# A nanobody against NADPH oxidoreductase from Hexamita inflata

Let's begin with a tyrosine. It sat in a strand of our target, NADPH oxidoreductase from Hexamita inflata, offering a nanobody both an aromatic ring to lean on and a backbone to pair with. All the structures and binding outcomes here were computed, and none came from an assay.

The target: MKTIIVLFHPAPDKSHRNALIQSHLQQLHNITYHIISQQPFDPIYEQTLLKQFDRIIFQYPLYNYNIPGIGKLYLDAVLDKKLFRNKWLRIIITTGQPRMFYKTKLIQTVFKSWECVSELCGFVFEDPFVLFGLQKESKIIELKKILKR

The starting nanobody: QVQLVESGGGLVQAGDSLRLSCAASGRTSSINYMAWFRQAPGKEREFVAAIRWSDGSTYYADSVRGRFTISKDNAKNTVNLRMNSLKSEDTAIYYCAATNLIITSTEDFGGLFRYWGQGTQVTVSS

Backbone model:
């Protein structure tokens, strides 16, 4: 399954957890990585790029219980209700705090928002992946197994 | 914002060698691959060669393997294409291209390059 991972990070040099995920996943044969760290992008180019893939993954750190601002700008400009039919969508989220600091209901609210976006755009929504603070490479190996297919 | 400028094209005879250069400027620190593509009259643009910037790994289309060599000069942000044993079939406009994507398969290179030069003509006469 031809997969693109769009990583939203305003300061990629400062995110060890997202860099660790990238170092593992970019080894997979079917993965293309696209890093969005600056505001200016061409929505037409981005849409043309994303159409070439069967699965789109948005990866980002959770900032104030949401996607970073550059990610929101990207999604508002690039996602279109008709362009992504029969494509798979997955999200990869990293957090600064350990899992015990996050209530399941709160994390599920984030997932439900994405589920709604997925339905509006015609995606098949895959289960989200979260790497909480202090979680180690073993969780990323689980993710690698999921993305191998 | 990456600008690419090709140089070194021209008219040569079959069997000759030619060297193309491409200089990158602007926000070049994010470039992960530089490549050459070519387009002959009436044909679609085709991949020729690519180099991964991080480790210098090279990739070639079957039609040029063994005859063409891609190389880079990190200090000048340039990529070169040395073309040996040129054939009339090599006549084309040659384009330099760059991408900031991290790619693992060459099958899809053609659609994954964002920045393009204006092209330089290479004409190989018999």
């Amino acid at each position: 399954m031809k997969t693109i991972i769009v990583l939203f990070h305003p300061a990629p040099d400062k995110s060890h957890r997202n860099a660790l995920i990238q170092s593992h996943l970019q080894q997979l044969h079917n993965i293309t990585y696209h890093i969005i760290s600056q505001q200016p992008f061409d929505p037409i180019y981005e849409q043309t790029l994303l159409k070439q893939f069967d699965r789109i993954i948005f990866q980002y750190p959770l900032y104030n219980y949401n996607i970073p601002g550059i990610g929101k700008l990207y999604l508002d400009a690039v996602l279109d209700k008709k362009l992504f039919r029969n494509k798979w969508l997955r999200i990869i989220i990293t957090t600064g705090q350990p899992r015990m600091f996050y209530k399941t209901k709160l994390i599920q609210t984030v997932f439900k928002s994405w589920e709604c976006v997925s339905e509006l755009c015609g995606f098949v929504f895959e289960d989200p992946f979260v790497l909480f603070g202090l979680q180690k490479e073993s969780k990323i190996i689980e993710l690698k197994k999921i993305l191998k297919r | 914002q990456v600008q690419l400028v090709e140089s070194g094209g021209g008219l040569v005879q079959a069997g000759d060698s030619l060297r193309l250069s491409c200089a990158a400027s602007g926000r070049t620190s994010s470039i992960n691959y530089m490549a050459w593509f070519r387009q002959a009259p009436g044909k679609e643009r085709e991949f020729v060669a690519a180099i991964r910037w991080s480790d210098g790994s090279t990739y070639y289309a079957d039609s040029v393997r063994g005859r063409f060599t891609i190389s880079k000069d990190n200090a000048k942000n340039t990529v070169n294409l040395r073309m040996n044993s040129l054939k009339s079939e090599d006549t084309a406009i040659y384009y330099c291209a760059a991408t900031n994507l991290i790619i693992t398969s060459t099958e899809d290179f053609g659609g994954l390059f964002r920045y393009w030069g204006q092209g330089t003509q290479v004409t190989v006469s018999s």

Numbering runs sequentially along each chain, without an antibody scheme. Our tyrosine, target Tyr33, met Ile102 in the binder's CDR3, the loop that supplied most of the interface. We'll compare each variant with the baseline, the best design up to that point.

## p.Tyr33Phe, p.Leu101Pro and p.Gly111Asn

With p.Tyr33Phe, p.Leu101Pro and p.Gly111Asn, the modelled association seemed to deteriorate. The binder's own Tyr33, in CDR1, had made no steady contact, while Gly111's backbone had hydrogen-bonded to target Gln52. Leu101 had nestled against target Thr32, His34 and Leu49. No reliable pose emerged. Proline may have distorted the loop, though this variant couldn't isolate it.

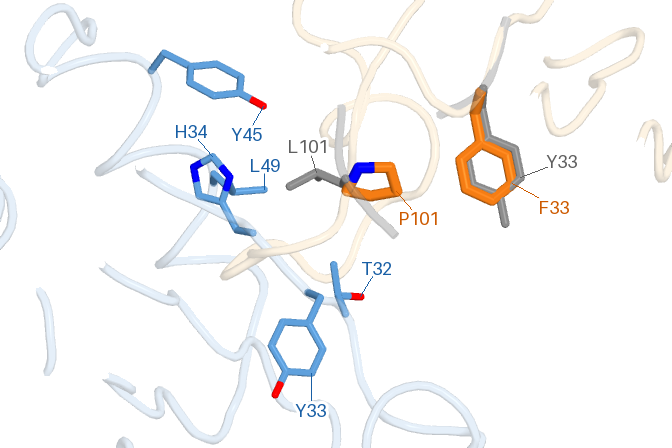
Binder p.Leu101Pro and p.Tyr33Phe, laid onto the earlier pose near target Thr32, His34 and Leu49, with old side chains gray, new ones orange and target residues blue. Dashes in these pictures mark polar contacts in a single prediction; some don't hold up in repeat predictions, and the text doesn't count them.

## p.Ile102Ser

As a result of p.Ile102Ser, predicted affinity fell sharply. Isoleucine had rested on target Tyr33 while their backbones hydrogen-bonded, and now the binder's placement became uncertain. Serine can make the same backbone bond, so the missing nonpolar bulk probably mattered.

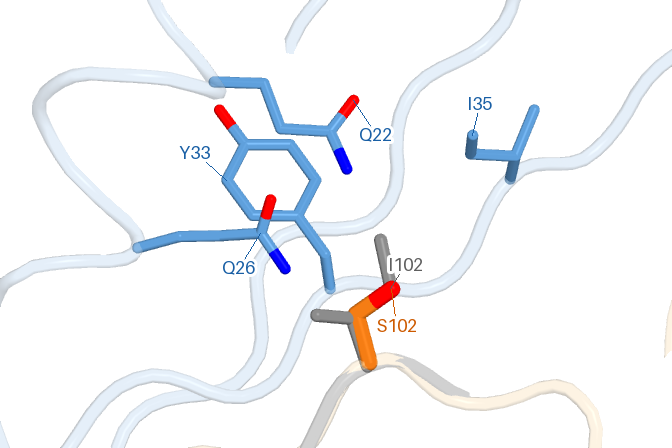
Binder p.Ile102Ser near target Gln26, Tyr33 and Ile35.

## p.Asn100Val, p.Leu112Pro and p.Arg114His

Applied to the baseline, p.Asn100Val, p.Leu112Pro and p.Arg114His strongly disfavored predicted binding. Asn100 had only grazed target His34, but Leu112 had lain against target Phe53 and Arg114 against Tyr45. The model found no convincing arrangement, perhaps because shorter side chains covered those rings poorly.

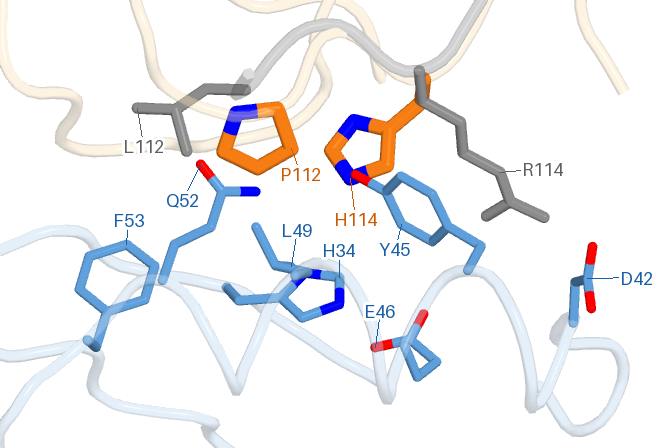
Binder p.Leu112Pro and p.Arg114His, laid onto the earlier pose near target Tyr45 and Phe53.

## p.Leu101Phe

The change p.Leu101Phe left the nanobody a much weaker predicted binder, without a dependable pose. Phenylalanine is hydrophobic too, so greasiness alone was apparently insufficient. The space between target Thr32, His34 and Leu49 may have suited a branched chain better than a broad ring.

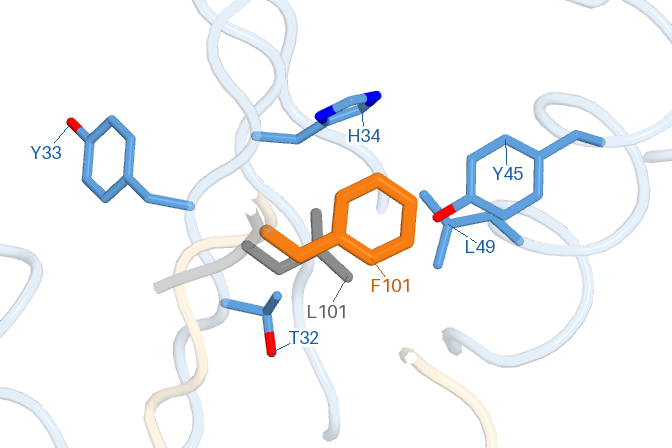
Binder p.Leu101Phe, laid onto the earlier pose near target Thr32, His34 and Leu49.

## p.Leu101Arg and p.Ser105Asn

With p.Leu101Arg and p.Ser105Asn, the binder appeared to bind far less tightly in the model, and its position was unresolved. Ser105 had merely brushed target His29. Arginine was the likelier culprit, bringing a long, charged chain to leucine's place beside target Leu49.

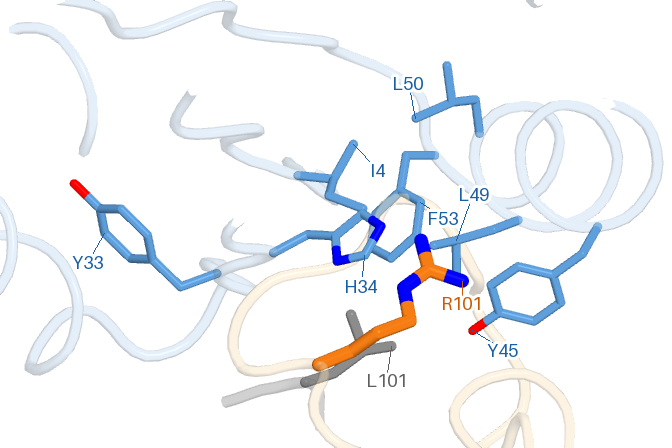
Binder p.Leu101Arg, laid onto the earlier pose near target His34, Leu49 and Phe53.

## p.Leu101Ser, p.Thr104Asn and p.Asp108Gln

With p.Leu101Ser, p.Thr104Asn and p.Asp108Gln, the computed association seemed to deteriorate badly, leaving no credible pose. Besides Leu101's packing, the changes put at risk Thr104's hydrogen bonds to the backbone of target Leu28, His29 and Ile31, and Asp108's salt bridge with target Lys2. We couldn't apportion the loss.

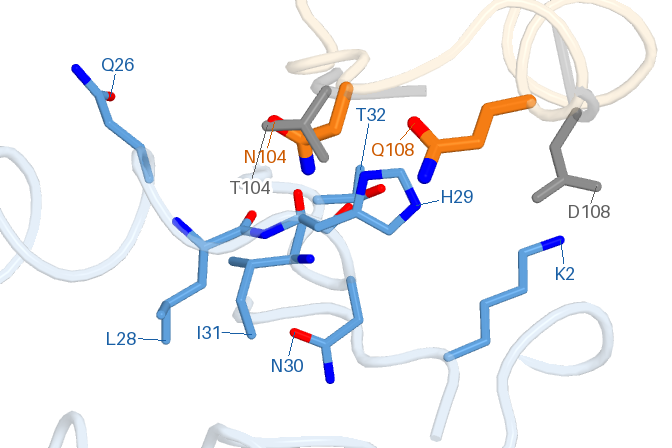
Binder p.Thr104Asn and p.Asp108Gln, laid onto the earlier pose near target Lys2, Leu28, His29 and Ile31.

## p.Ile102Tyr and p.Ser105Asn

As a result of p.Ile102Tyr and p.Ser105Asn, predicted affinity increased. Tyr102 kept the backbone bond and packing with target Tyr33 and also reached Ile35. Asn105 lightly touched target His29 and Asn30, and Thr104 gained contact with target Gln26. The ring's broader surface plausibly helped, although the changes weren't separated. Both entered the baseline.

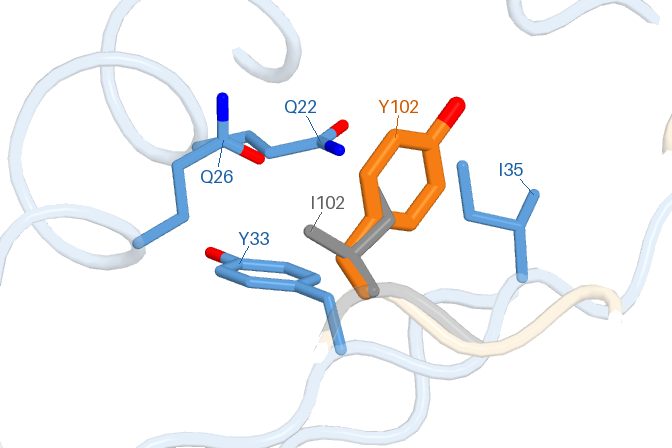
Binder p.Ile102Tyr near target Gln26, Tyr33 and Ile35.

## p.Gly111Ser, p.Leu112Thr and p.Arg114Leu

Applied to this baseline, p.Gly111Ser, p.Leu112Thr and p.Arg114Leu heavily disfavored modelled binding, and the pose became doubtful. Gly111's bond to target Gln52 had used only its backbone, so I'd look first at the shorter side chains facing target Phe53 and Tyr45.

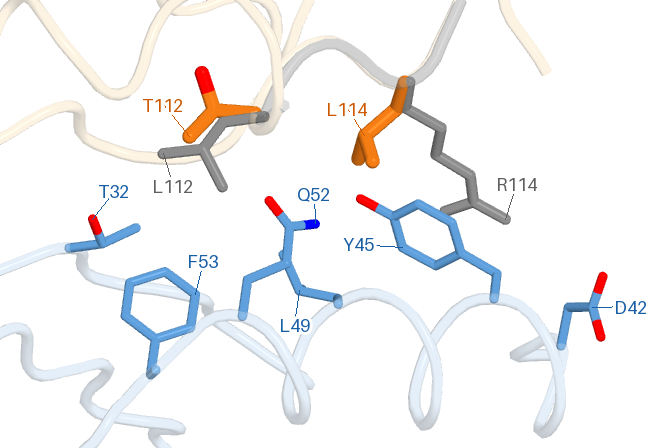
Binder p.Leu112Thr and p.Arg114Leu, laid onto the earlier pose near target Tyr45, Gln52 and Phe53.

## p.Asn32Gln, p.Asn100Asp and p.Gly111Asn

Together, p.Asn32Gln, p.Asn100Asp and p.Gly111Asn made the nanobody a stronger predicted binder. Binder positions 32 and 100 had no steady target contact before or after, and Asn111 simply kept the backbone bond to target Gln52. These contacts didn't explain the gain. All three changes were carried forward.

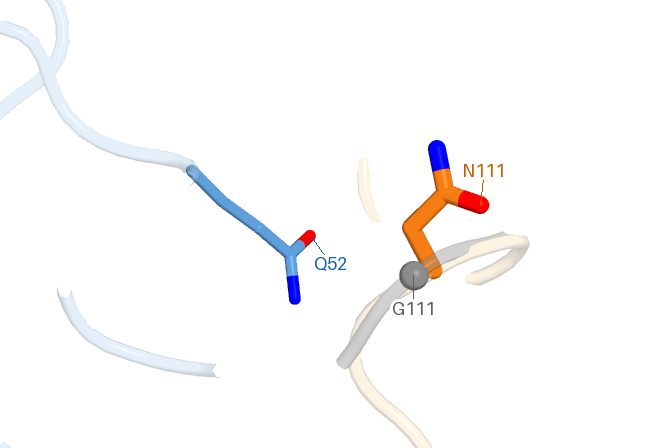
Binder p.Gly111Asn near target Gln52.

## p.Tyr102Ala and p.Asn105His

With p.Tyr102Ala and p.Asn105His, the binder appeared to bind much less tightly, with no trustworthy placement in the model. In this baseline, Tyr102 lay against target Gln26 and Tyr33, and Asn105 hydrogen-bonded to target His29. Alanine could hardly replace that ring, and histidine may have disturbed the bond.

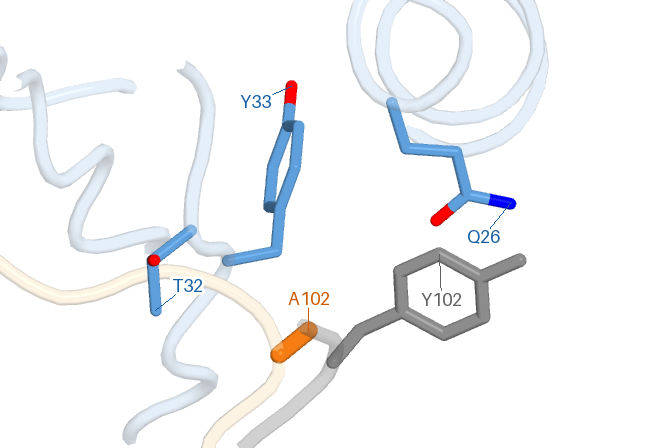
Binder p.Tyr102Ala, laid onto the earlier pose near target Gln26 and Tyr33.

## p.Leu101Met, p.Tyr102Val and p.Thr104Lys

With p.Leu101Met, p.Tyr102Val and p.Thr104Lys, the predicted association seemed to deteriorate severely, and no clear pose survived. Methionine lacked leucine's branching, valine offered target Tyr33 less surface, and lysine was probably too long for threonine's place against the target backbone around His29. Any of these could have contributed.

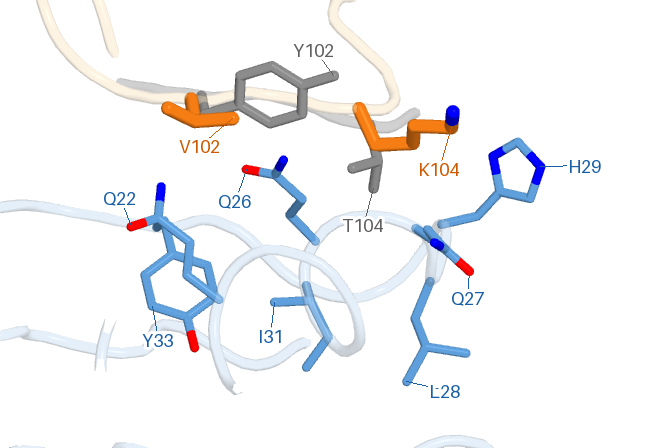
Binder p.Thr104Lys and p.Tyr102Val near target Gln26, His29, Ile31 and Tyr33.

## p.Arg27Glu and p.Asp108Ser

After p.Arg27Glu and p.Asp108Ser, predicted affinity roughly held. In CDR1, Arg27's packing against target Gln39 dwindled to a glancing touch. The salt bridge to target Lys2 disappeared, as did Asn105's bond to target His29. These polar contacts may have been worth little, since water competes for them. The baseline stayed.

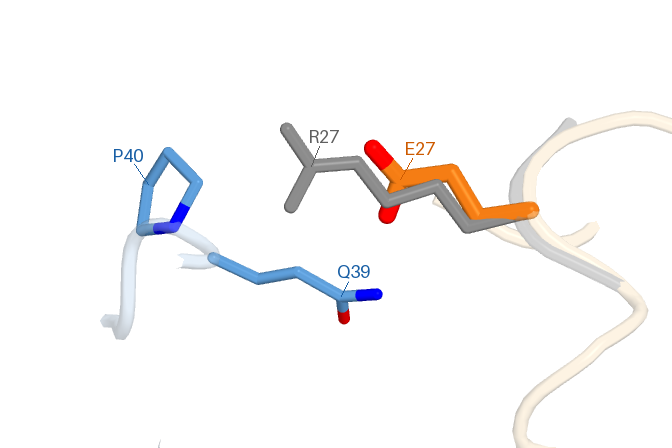
Binder p.Arg27Glu near target Gln39 and Pro40.

## p.Tyr102Ser and p.Asn111Gly

Applied to the baseline, p.Tyr102Ser and p.Asn111Gly disfavored computed binding. Backbone bonds to target Tyr33 and Gln52 persisted, and serine still touched Tyr33, but its contact with target Gln26 was gone. That again suggested a role for bulk at 102, though the return to glycine may also have cost something.

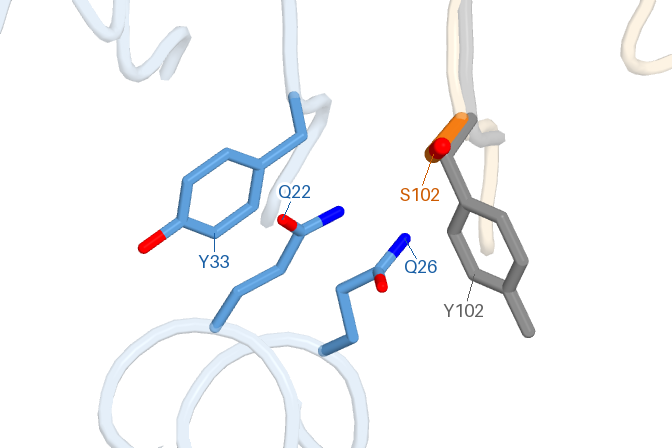
Binder p.Tyr102Ser near target Gln22, Gln26 and Tyr33.

## p.Asp55Ser

The change p.Asp55Ser left the nanobody about as good a binder in the prediction. This CDR2 position made no steady target contact with either side chain, so its charge probably mattered little. The baseline kept aspartate.

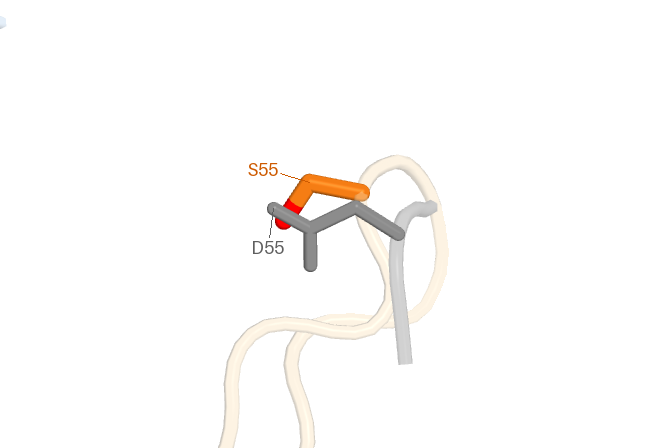
Binder p.Asp55Ser, with no target residue close enough to draw.

## p.Tyr102Ile and p.Leu112Phe

With p.Tyr102Ile and p.Leu112Phe, the binder appeared to bind far less tightly and couldn't be reliably modelled in place. Isoleucine gave up the ring beside target Gln26 and Tyr33, yet it had supported a pose at the start. That cast suspicion on phenylalanine crowding target Phe53, without proving it.

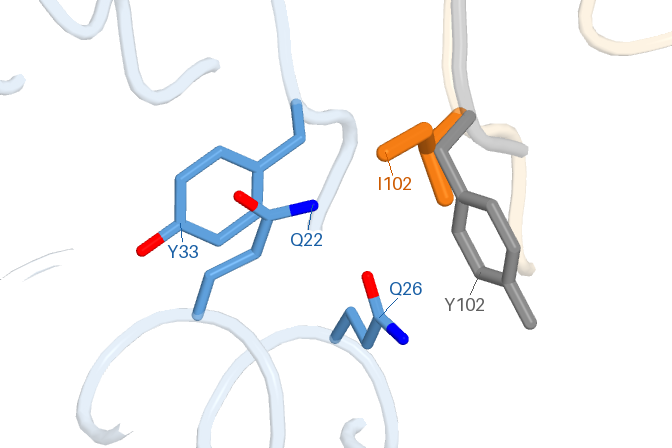
Binder p.Tyr102Ile near target Gln22, Gln26 and Tyr33.

## p.Leu101Gly

With p.Leu101Gly, the modelled association seemed to deteriorate steeply, and the pose was no longer dependable. Glycine left no side chain for target Thr32, His34 and Leu49, and may have loosened the loop. Taken with phenylalanine's result, this suggested a need for leucine's size and shape.

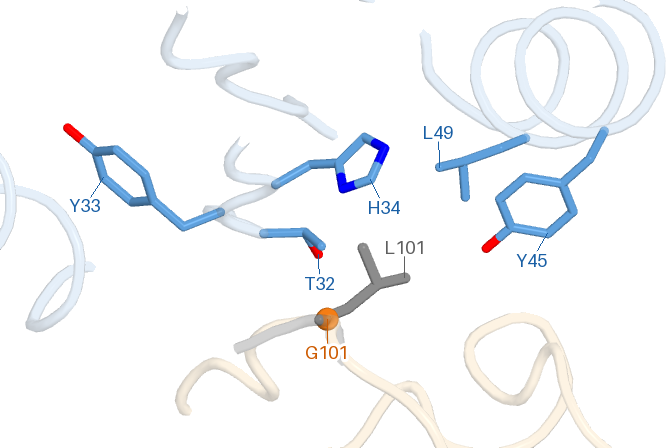
Binder p.Leu101Gly, laid onto the earlier pose near target Thr32, His34 and Leu49.

## p.Tyr33His

As a result of p.Tyr33His in the binder's CDR1, predicted affinity increased. Neither side chain touched the target steadily. Elsewhere, Thr104 gained packing against target Ile31, while Asn111 lost its bond to target Gln52. An indirect shift of CDR3 was possible, but the contacts gave no clear explanation. This change was kept.

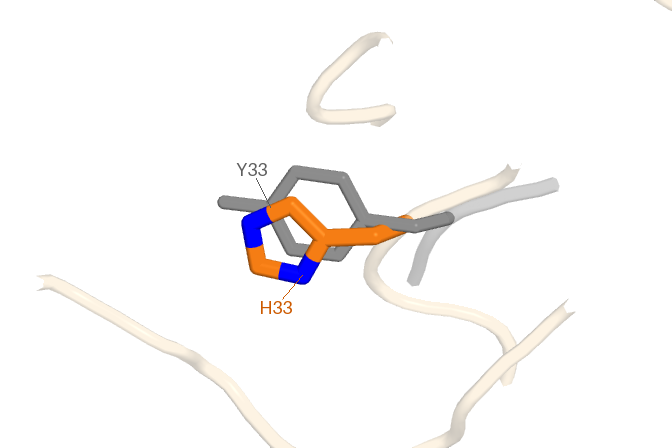
Binder p.Tyr33His, with no target residue close enough to draw.

## What this target wants from a binder

That variant was the best overall, carrying p.Asn32Gln, p.Tyr33His, p.Asn100Asp, p.Ile102Tyr, p.Ser105Asn and p.Gly111Asn. Its predicted binding was far better than the starting design's, although confidence in its interface was only moderate.

The final nanobody: QVQLVESGGGLVQAGDSLRLSCAASGRTSSIQHMAWFRQAPGKEREFVAAIRWSDGSTYYADSVRGRFTISKDNAKNTVNLRMNSLKSEDTAIYYCAATDLYITNTEDFGNLFRYWGQGTQVTVSS

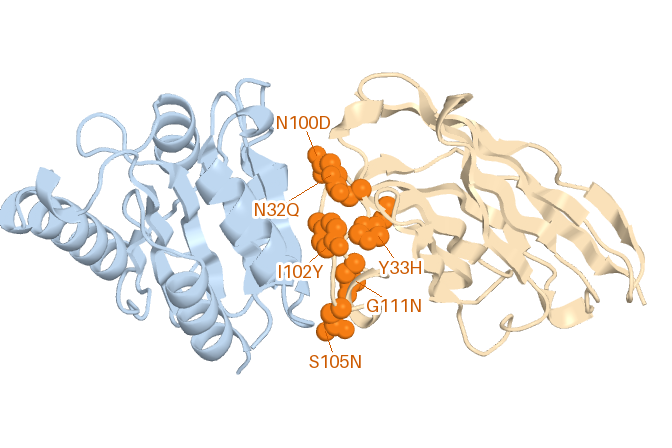
The whole final complex, with the target pale blue, the binder pale orange and side chains that differ from the start as orange spheres.

The predictions favored a CDR3 fitted along the target's strand from Ile31 to His34. They preferred leucine at binder position 101, against target Thr32, His34 and Leu49. At 102 they favored a large side chain, with tyrosine in the best design touching target Gln26 and pairing its backbone with target Tyr33. Thr104 supplied a compact hydrogen-bonding group for the target backbone from Leu28 to Ile31, while Leu112 and Arg114 covered target Phe53 and Tyr45. Those three were only changed alongside other residues, so the case for keeping them was less direct.

Binder Arg27, Asp55 and Asp108 looked more negotiable. What the predictions argued against was replacing Leu101, shrinking residue 102, or disturbing Thr104, Leu112 and Arg114.